# Fitting a minibinder to a VapC toxin

How does a small protein cover exposed hydrocarbon without stranding the polar groups beside it? Burying nonpolar surface is favorable, but a backbone carbonyl or carboxylate that loses its water needs a new partner. This largely helical site on a Sphingomonas VapC family toxin, from a type II toxin-antitoxin system, presents both kinds of surface to a 68-residue minibinder. All structures and binding effects here are computed rather than measured, and may be mistaken.

Target sequence: MRSVDTNIVLRYILNDDPAQAEIALQILSQPCFVGLGVLMEAAWVMRSIYGLPRPSIAGALETFVAIETVRVADETGVRWAIDRFRDHGADFADMLHIVASKGASSFASFEKHLAKQAGPATPVPIERPS

Starting binder: DLERRLREIRRALIRGFFEDYRRRNPDGRAEDAFREFKEEYPRFQIPPDENFTELFRRAEAELDAEAQ

Structure prediction before any mutation:
């Protein structure tokens, strides 16, 4: 099973280079692993470089991770992170850091609004140190 | 199958843009949203096999139906 970088994901989703998008489609036709870091970077590029609004990015990523050949480390965690990013003001990178911290007793952060953004279904309890 | 998924991704991306547009413009129409999309994303190439006008009209129809 291949692991794919951010550009494979972006060429497939955005189709902004038709030749590379066709190659990305061929690669994604076989089982592919997509790392949390790749999802994080893809969302950042879509937001910061393309200026796409949160619902566009969330919708694209949600549909992408549902593809039968696409494997992620924690599909439930990723879907939770997308939801918090879409509707709850959360930064997507922050949500994926919490997902990657499963098994820890808490996720410590100075961010004032992080606990509210993560919500009651957070994979790891949020701790705001004083 | 993947080409169908790609069309679903495109529809979800456009739907999300239209939702955001309607939050800023409650009476916004598909044609106006598409005009803004083209103005805000000049680097975004419209693939020759895609009908973005239809995608925006579909997003409008779906969102209007959900409001009923």
């Amino acid at each position: 099973m291949r692991s794919v970088d951010t550009n494979i994901v972006l060429r497939y989703i955005l189709n902004d280079d038709p030749a590379q998008a066709e190659i990305a489609l061929q690669i994604l036709s076989q089982p592919c692993f997509v790392g949390l870091g790749v999802l994080m970077e893809a969302a950042w590029v879509m937001r910061s470089i393309y200026g796409l609004p949160r619902p566009s990015i969330a919708g694209a990523l949600e549909t992408f991770v549902a593809i039968e050949t696409v494997r992620v480390a924690d599909e439930t965690g990723v879907r939770w992170a997308i939801d918090r990013f879409r509707d709850h003001g959360a930064d997507f990178a922050d949500m994926l850091h919490i997902v990657a911290s499963k098994g820890a007793s808490s996720f410590a952060s100075f961010e004032k609004h992080l606990a509210k953004q993560a919500g009651p279904a957070t994979p790891v309890p949020i701790e705001r140190p004083s | 199958d993947l080409e169908r998924r790609l069309r679903e991704i495109r529809r979800a991306l456009i739907r999300g843009f239209f939702e955001d547009y309607r939050r800023r413009n409650p009476d916004g129409r598909a044609e106006d949203a598409f005009r803004e999309f083209k103005e805000e994303y000049p680097r975004f190439q419209i693939p020759p096999d895609e009908n973005f006008t239809e995608l925006f009209r579909r997003a409008e129809a779906e969102l209007d139906a959900e409001a009923q």

Every substitution is in the binder, and each mutant is compared with its parent, the best design so far.

## Glu8Met and Phe17Asn

Do Glu8Met and Phe17Asn enhance binding? No, predicted binding is diminished, and the parent stays. Both sit in the binder's first helix, where position 8 only grazes target Thr63 either way. Asn17 keeps the hydrogen bond from its backbone to target Ser56 but loses the ring's contact with Pro53, plausibly the costlier change.

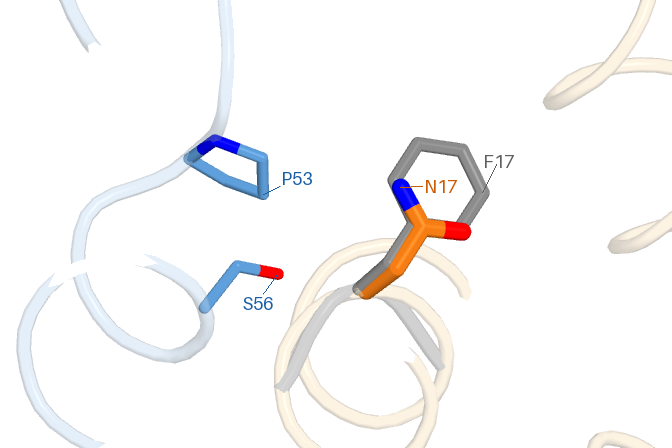
Phe17Asn beside target Pro53 and Ser56, with the old side chain gray, the new one orange and target residues blue. These views use one predicted model apiece and draw its polar contacts as dashes; the text counts only contacts that most of the models share.

## Leu2Ser and Tyr41His

How does predicted affinity change with Leu2Ser and Tyr41His? It holds steady, and neither is kept. At the helix's start, Leu2 contacts target Tyr12, Leu25, Leu28, Ser29 and Ile67, whereas serine reaches only Leu25. In the binder's loop, His41 still touches target Leu52 and hydrogen-bonds to the backbone of Tyr50 instead of Gly51. The contacts do not explain why so much lost packing is tolerated.

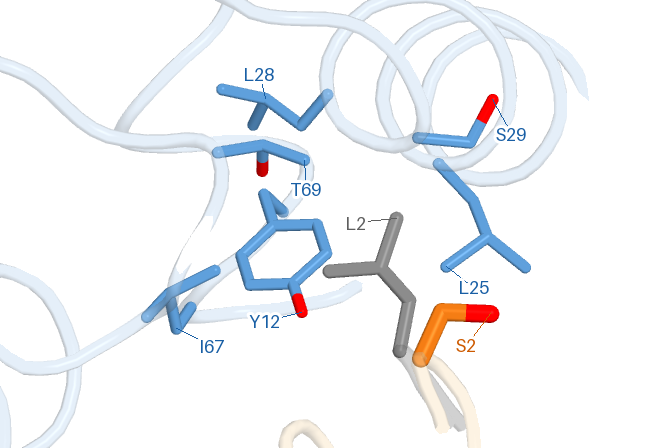
Leu2Ser among target Tyr12, Leu25, Leu28, Ser29 and Ile67.

## Leu6Gln

Is Leu6Gln worth pursuing? Yes, it is predicted to bind better and becomes the parent. Glutamine preserves this helix position's contacts with target Tyr12, adds a hydrogen bond to that residue's backbone and rests against Asn15. Its amide probably helps by satisfying a polar group that leucine cannot.

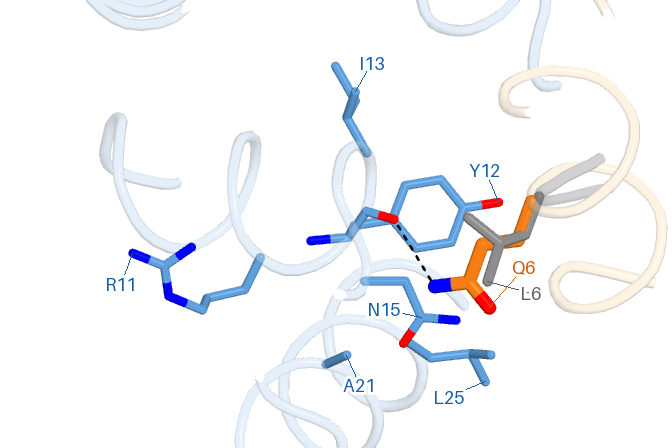
Leu6Gln near target Tyr12, Ile13 and Asn15.

## Glu8Gln and Phe17Trp

Are Glu8Gln and Phe17Trp harmful or helpful to the complex? Neither; the prediction is roughly neutral, and the parent stays. Gln8 remains at the fringe by target Thr63. Trp17 reproduces phenylalanine's contacts with target Pro53 and Ser56, so the larger ring finds no new partner.

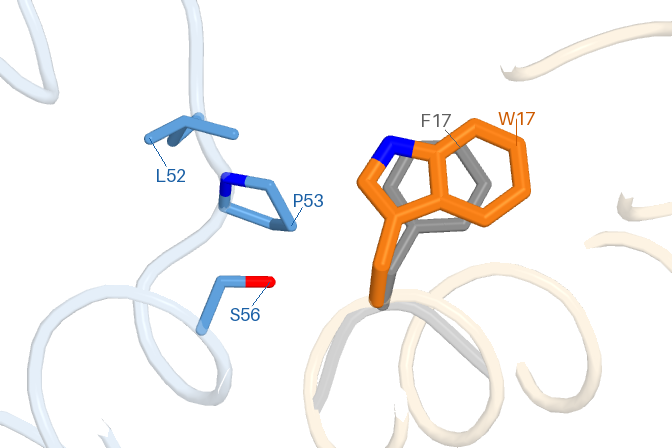
Phe17Trp beside target Leu52, Pro53 and Ser56.

## Leu2Met and Phe17Tyr

Do Leu2Met and Phe17Tyr enhance affinity over the parent? Yes, computed affinity is enhanced, and both carry forward. Met2 meets the same target residues as leucine, including Leu25, Leu28 and Ile67, while Tyr17 retains target Pro53 and Ser56. Flexible methionine may fit more comfortably, but the unchanged contacts cannot credit either substitution.

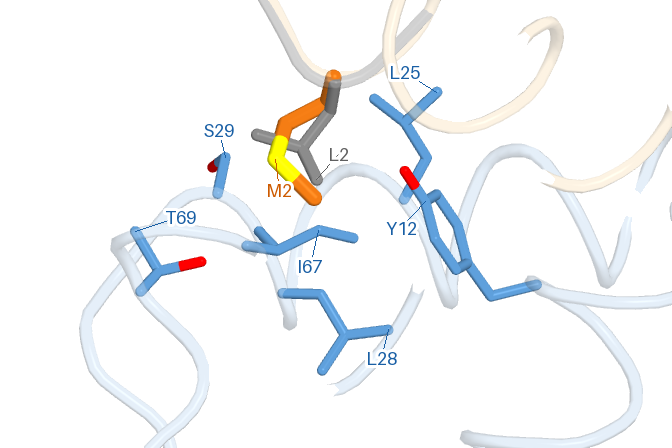
Leu2Met among target Tyr12, Leu25, Leu28, Ser29 and Ile67.

## Met2Arg and Arg10His

Is binding enhanced by Met2Arg with Arg10His? No, modelled binding is essentially unaltered, and both are dropped. Arg2 leaves the nonpolar patch for a salt bridge with target Glu22. Along the helix, position 10 shifts its hydrogen bond from the backbone of target Leu14 to that of Ile13. Binder Gln45 also engages target Asn15 and Pro18, so gains may offset losses.

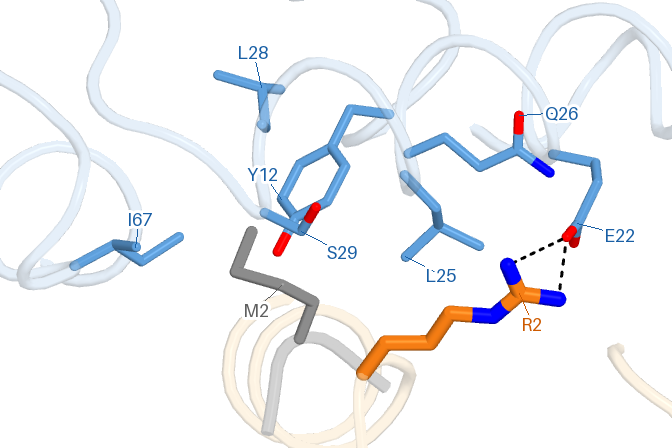
Met2Arg near target Glu22, Leu25, Leu28 and Ile67.

## Arg5Ala and Phe44Leu

What happens to predicted affinity with Arg5Ala and Phe44Leu? It stays level, and the parent remains. In the helix, Ala5 still touches target Ile67 but gives up the salt bridge to Glu68. In the loop, Leu44 loses the ring's packing against target Tyr50, Gly51 and Leu52. New hydrogen bonds from binder Tyr41 to that stretch of backbone may compensate.

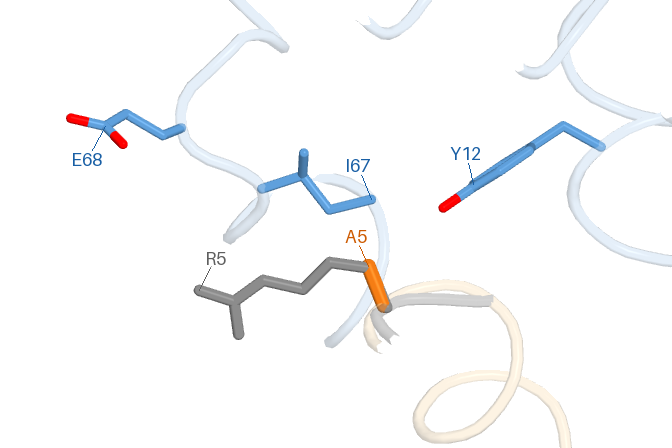
Arg5Ala beside target Tyr12, Ile67 and Glu68.

## Glu3Lys and Gly16Ser

Is the mutant with Glu3Lys and Gly16Ser worth pursuing? No, it is expected to bind far worse and is discarded. Lys3 removes a negative charge near target Glu22 and touches Leu25, which looks favorable. Farther along the helix, Gly16 only skims target Pro55 and Ser56, whereas serine presses against Pro55. There may be too little room for a side chain, though neither substitution is tested alone.

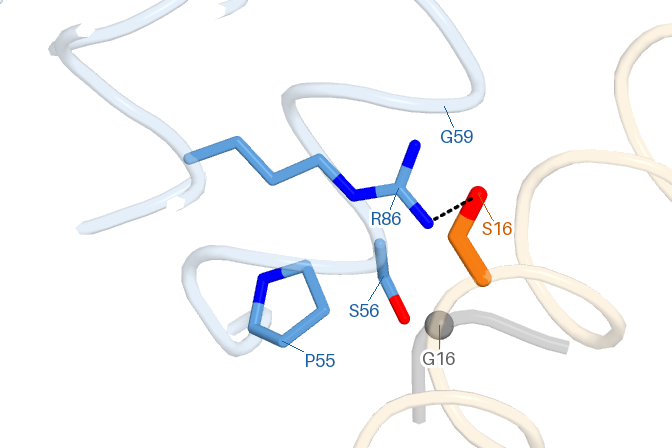
Gly16Ser facing target Pro55, Ser56 and Gly59.

## Phe44Leu

Does Phe44Leu alone harm or help the complex? Neither; it is roughly neutral in the prediction and is not kept. Leucine trades target Tyr50, Gly51 and Leu52 for Leu14, suggesting that this loop position can use either nonpolar surface.

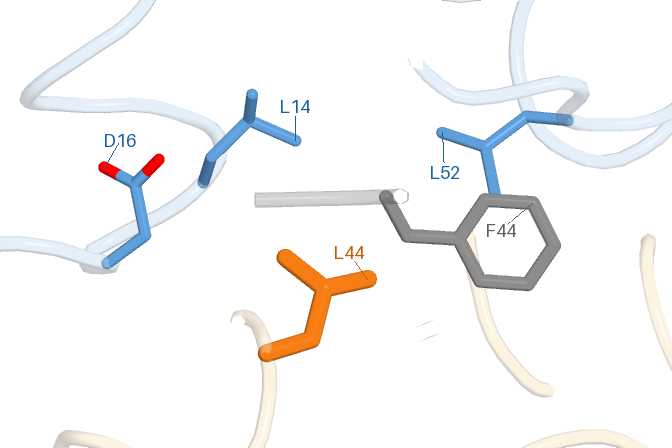
Phe44Leu near target Leu14, Asp16 and Leu52, with the old binder laid onto the new pose.

## Gln6Gly and Glu8Arg

Do Gln6Gly and Glu8Arg raise affinity above the parent's? No, computed affinity is comparable, and the parent stays. Glycine loses glutamine's side-chain contacts with target Tyr12 and Asn15, while Arg8 hardly reaches target Thr63. Binder Arg10 switches from the backbone of target Leu14 to that of Tyr12 and Ile13, perhaps taking over glutamine's role.

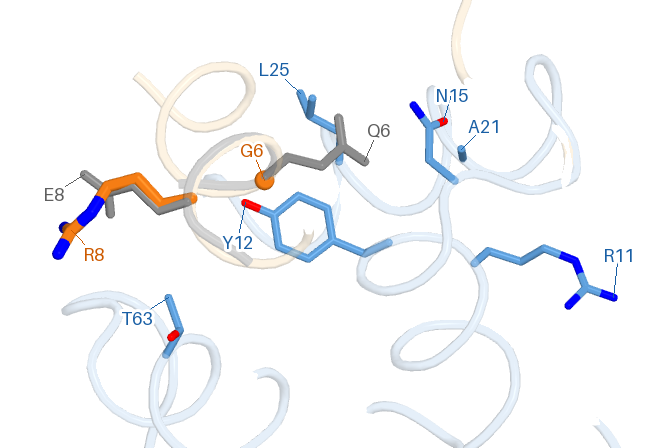
Gln6Gly and Glu8Arg with target Tyr12, Asn15 and Thr63.

## Glu3Arg and Ile9Leu

Do Glu3Arg and Ile9Leu enhance binding? No, predicted binding is essentially unaltered, and neither is retained. Arg3 turns a like-charge pairing with target Glu22 into a salt bridge, which may be worth little if exposed to water. Mid-helix, Leu9 fills the same site as isoleucine, among target Tyr12, Ile13, Ala60, Thr63 and Phe64.

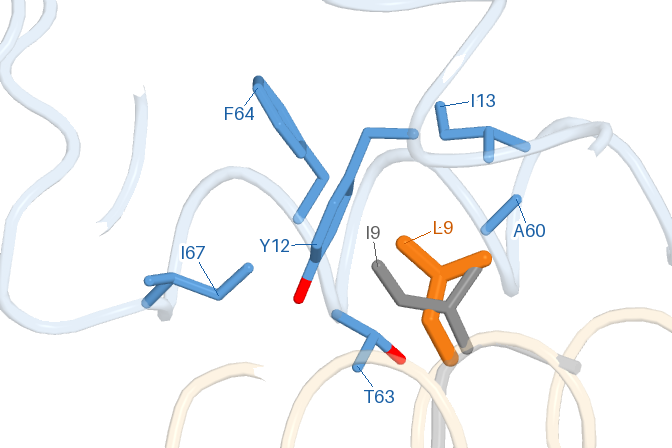
Ile9Leu among target Tyr12, Ile13, Ala60, Thr63 and Phe64.

## Asp20Gly and Ile46Phe

How does predicted affinity respond to Asp20Gly and Ile46Phe? It falls sharply, and the parent stays. Gly20 loses aspartate's contacts with target Pro53 and Pro55 and may loosen the helix. In the loop, Ile46 rests on target Leu14, whereas the bulkier phenylalanine only brushes Leu14 and Asn15. Either substitution, or both, could be responsible.

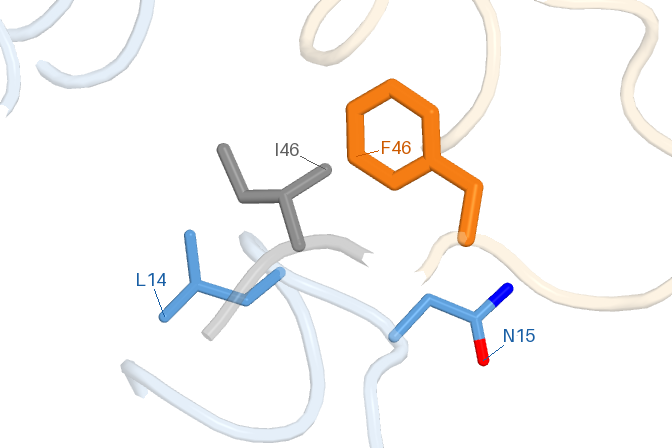
Ile46Phe near target Leu14 and Asn15, with the old binder superimposed on the new pose.

## Arg5Ile and Gln45Asn

Are Arg5Ile and Gln45Asn harmful or helpful? Neither; the modelled effect is roughly neutral, and both are dropped. Ile5 retains target Ile67 but cannot pair with Glu68. Loop residue Asn45 hydrogen-bonds to the backbone of target Asp16, a residue glutamine scarcely reaches. Again the salt bridge appears replaceable.

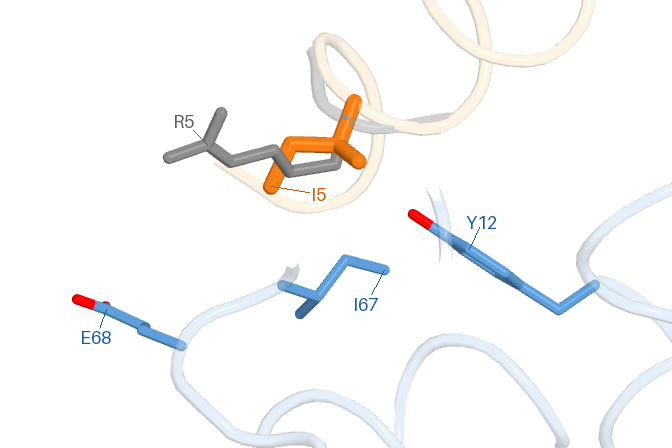
Arg5Ile beside target Tyr12, Ile67 and Glu68.

## Glu8Tyr

Does Glu8Tyr show enhanced affinity over the parent? No, predicted affinity is comparable, so glutamate stays. Tyrosine merely grazes target Thr63, like every residue tried here, suggesting that this position lies outside the working interface.

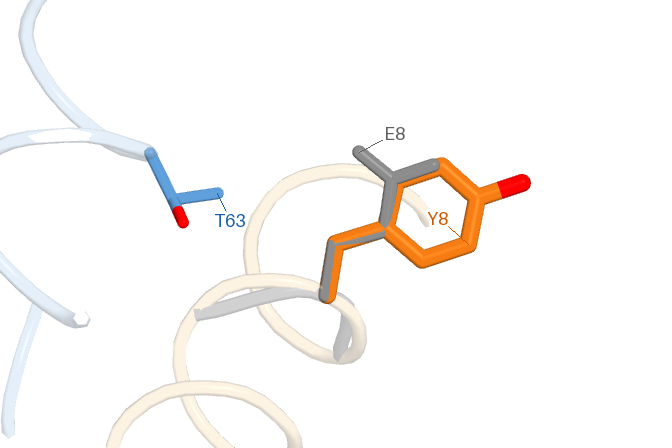
Glu8Tyr beside target Thr63.

## Arg43Lys and Ile46Asn

Is binding enhanced by Arg43Lys with Ile46Asn? Yes, predicted binding is enhanced, and this mutant becomes the parent. Oddly, both loop positions lose contacts. Lys43 gives up arginine's hydrogen bond to the backbone of target Ile49 and its packing against Tyr50, while Asn46 leaves target Leu14.

Their neighbors gain, however. Binder Tyr41 bonds to the backbone of target Tyr50, binder Phe44 reaches target Asp16, and binder Gln45 pairs backbone to backbone with target Asn15. The benefit may come from the whole loop resettling.

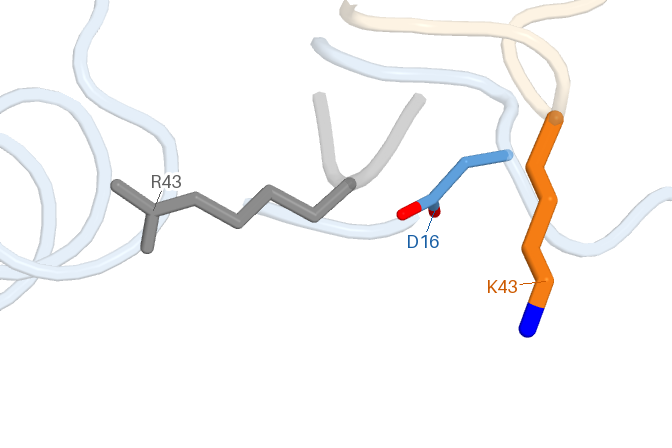
Arg43Lys near target Asp16, with the old binder laid onto the new pose.

## Ile9Val and Phe44Met

What do Ile9Val and Phe44Met do to predicted affinity? It holds steady, and the parent remains. The shorter Val9 loses target Tyr12 but keeps the rest of its site. Met44 retains target Leu14 while losing Asp16 and Tyr50. Both positions seem to tolerate somewhat smaller nonpolar side chains.

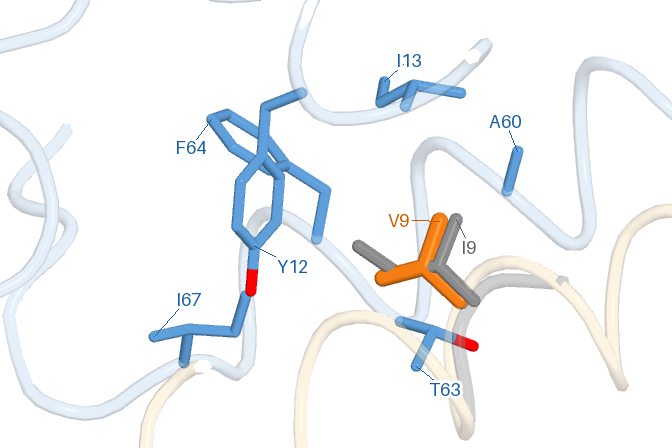
Ile9Val among target Tyr12, Ile13, Ala60, Thr63 and Phe64.

## Tyr17Phe and Gln45Leu

Are Tyr17Phe and Gln45Leu worth pursuing? Yes, the mutant is predicted to bind better, and both carry forward. The restored Phe17 keeps the contacts with target Pro53 and Ser56. Leu45 lets go of target Asn15 and Pro18, but binder Asn46 now hydrogen-bonds to the backbone of Asn15, and binder Phe44 reaches target Leu52. Another loop adjustment is a plausible cause, though neither substitution is isolated.

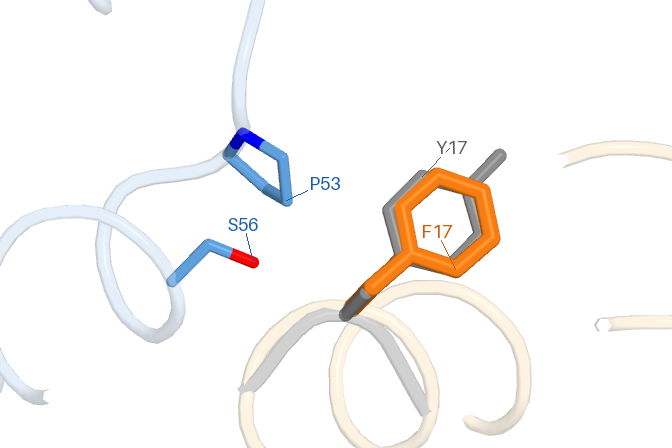
Tyr17Phe beside target Pro53 and Ser56.

## Asp20Leu and Asn46Leu

Is the pairing of Asp20Leu and Asn46Leu worth taking further? No, its computed binding is far worse, and the parent stays. Leu20 still touches target Pro53, but Leu46 loses the hydrogen bond and packing with target Asn15. Binder Tyr41 also loses its bonds to the backbone of target Tyr50 and Leu52. A disturbed loop may be to blame, although removing aspartate could matter too.

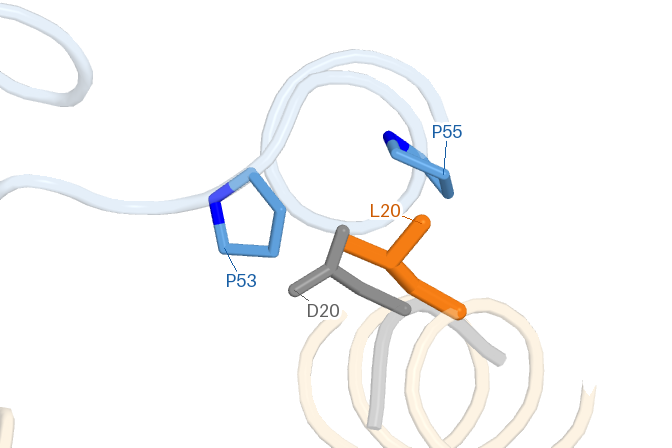
Asp20Leu beside target Pro53 and Pro55.

## The resulting design

Which design comes out best? It is the one carrying Leu2Met, Leu6Gln, Arg43Lys, Gln45Leu and Ile46Asn, with position 17 back at phenylalanine. Its predicted binding is far better than the starting binder's, and its interface is modelled with confidence.

Final binder: DMERRQREIRRALIRGFFEDYRRRNPDGRAEDAFREFKEEYPKFLNPPDENFTELFRRAEAELDAEAQ

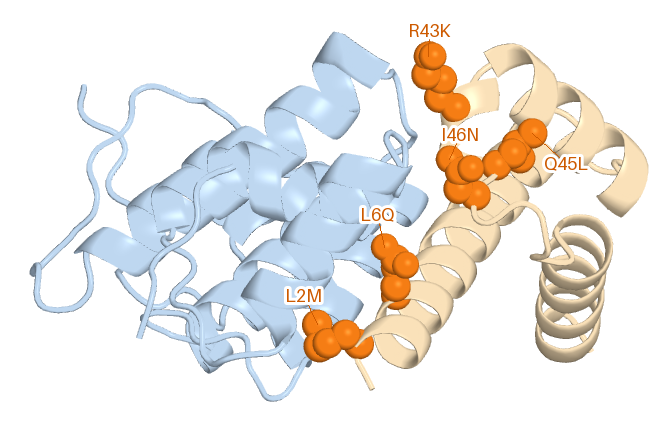
The final complex, with the target pale blue, the binder pale orange and side chains that differ from the start as orange spheres.

## What does this target want from a binder?

The predictions favor a helix with a mostly nonpolar face. Binder Met2 covers the patch around target Leu25, Leu28 and Ile67, although other residues are tolerated there in paired substitutions. Position 9 suits isoleucine, leucine or valine against target Ile13 and Phe64, and position 17 suits an aromatic ring against target Pro53. Binder Ala12 and Leu13 also line this face but are never varied.

They also favor polar side chains that reach the target's backbone: binder Gln6 to target Tyr12, binder Tyr41 to target Tyr50 through Leu52, and binder Asn46 to target Asn15. Only Gln6 has its benefit isolated. Between the loop's polar anchors, position 44 accepts several nonpolar side chains. Changing position 8, or adding and removing salt bridges to target Glu22 and Glu68, brings no evident predicted gain.

The predictions argue against losing the ring at binder position 17, enlarging Gly16, replacing Asp20, or putting phenylalanine or leucine at position 46. Each caution comes from paired substitutions, and the last two always occur together, so their separate costs remain unknown.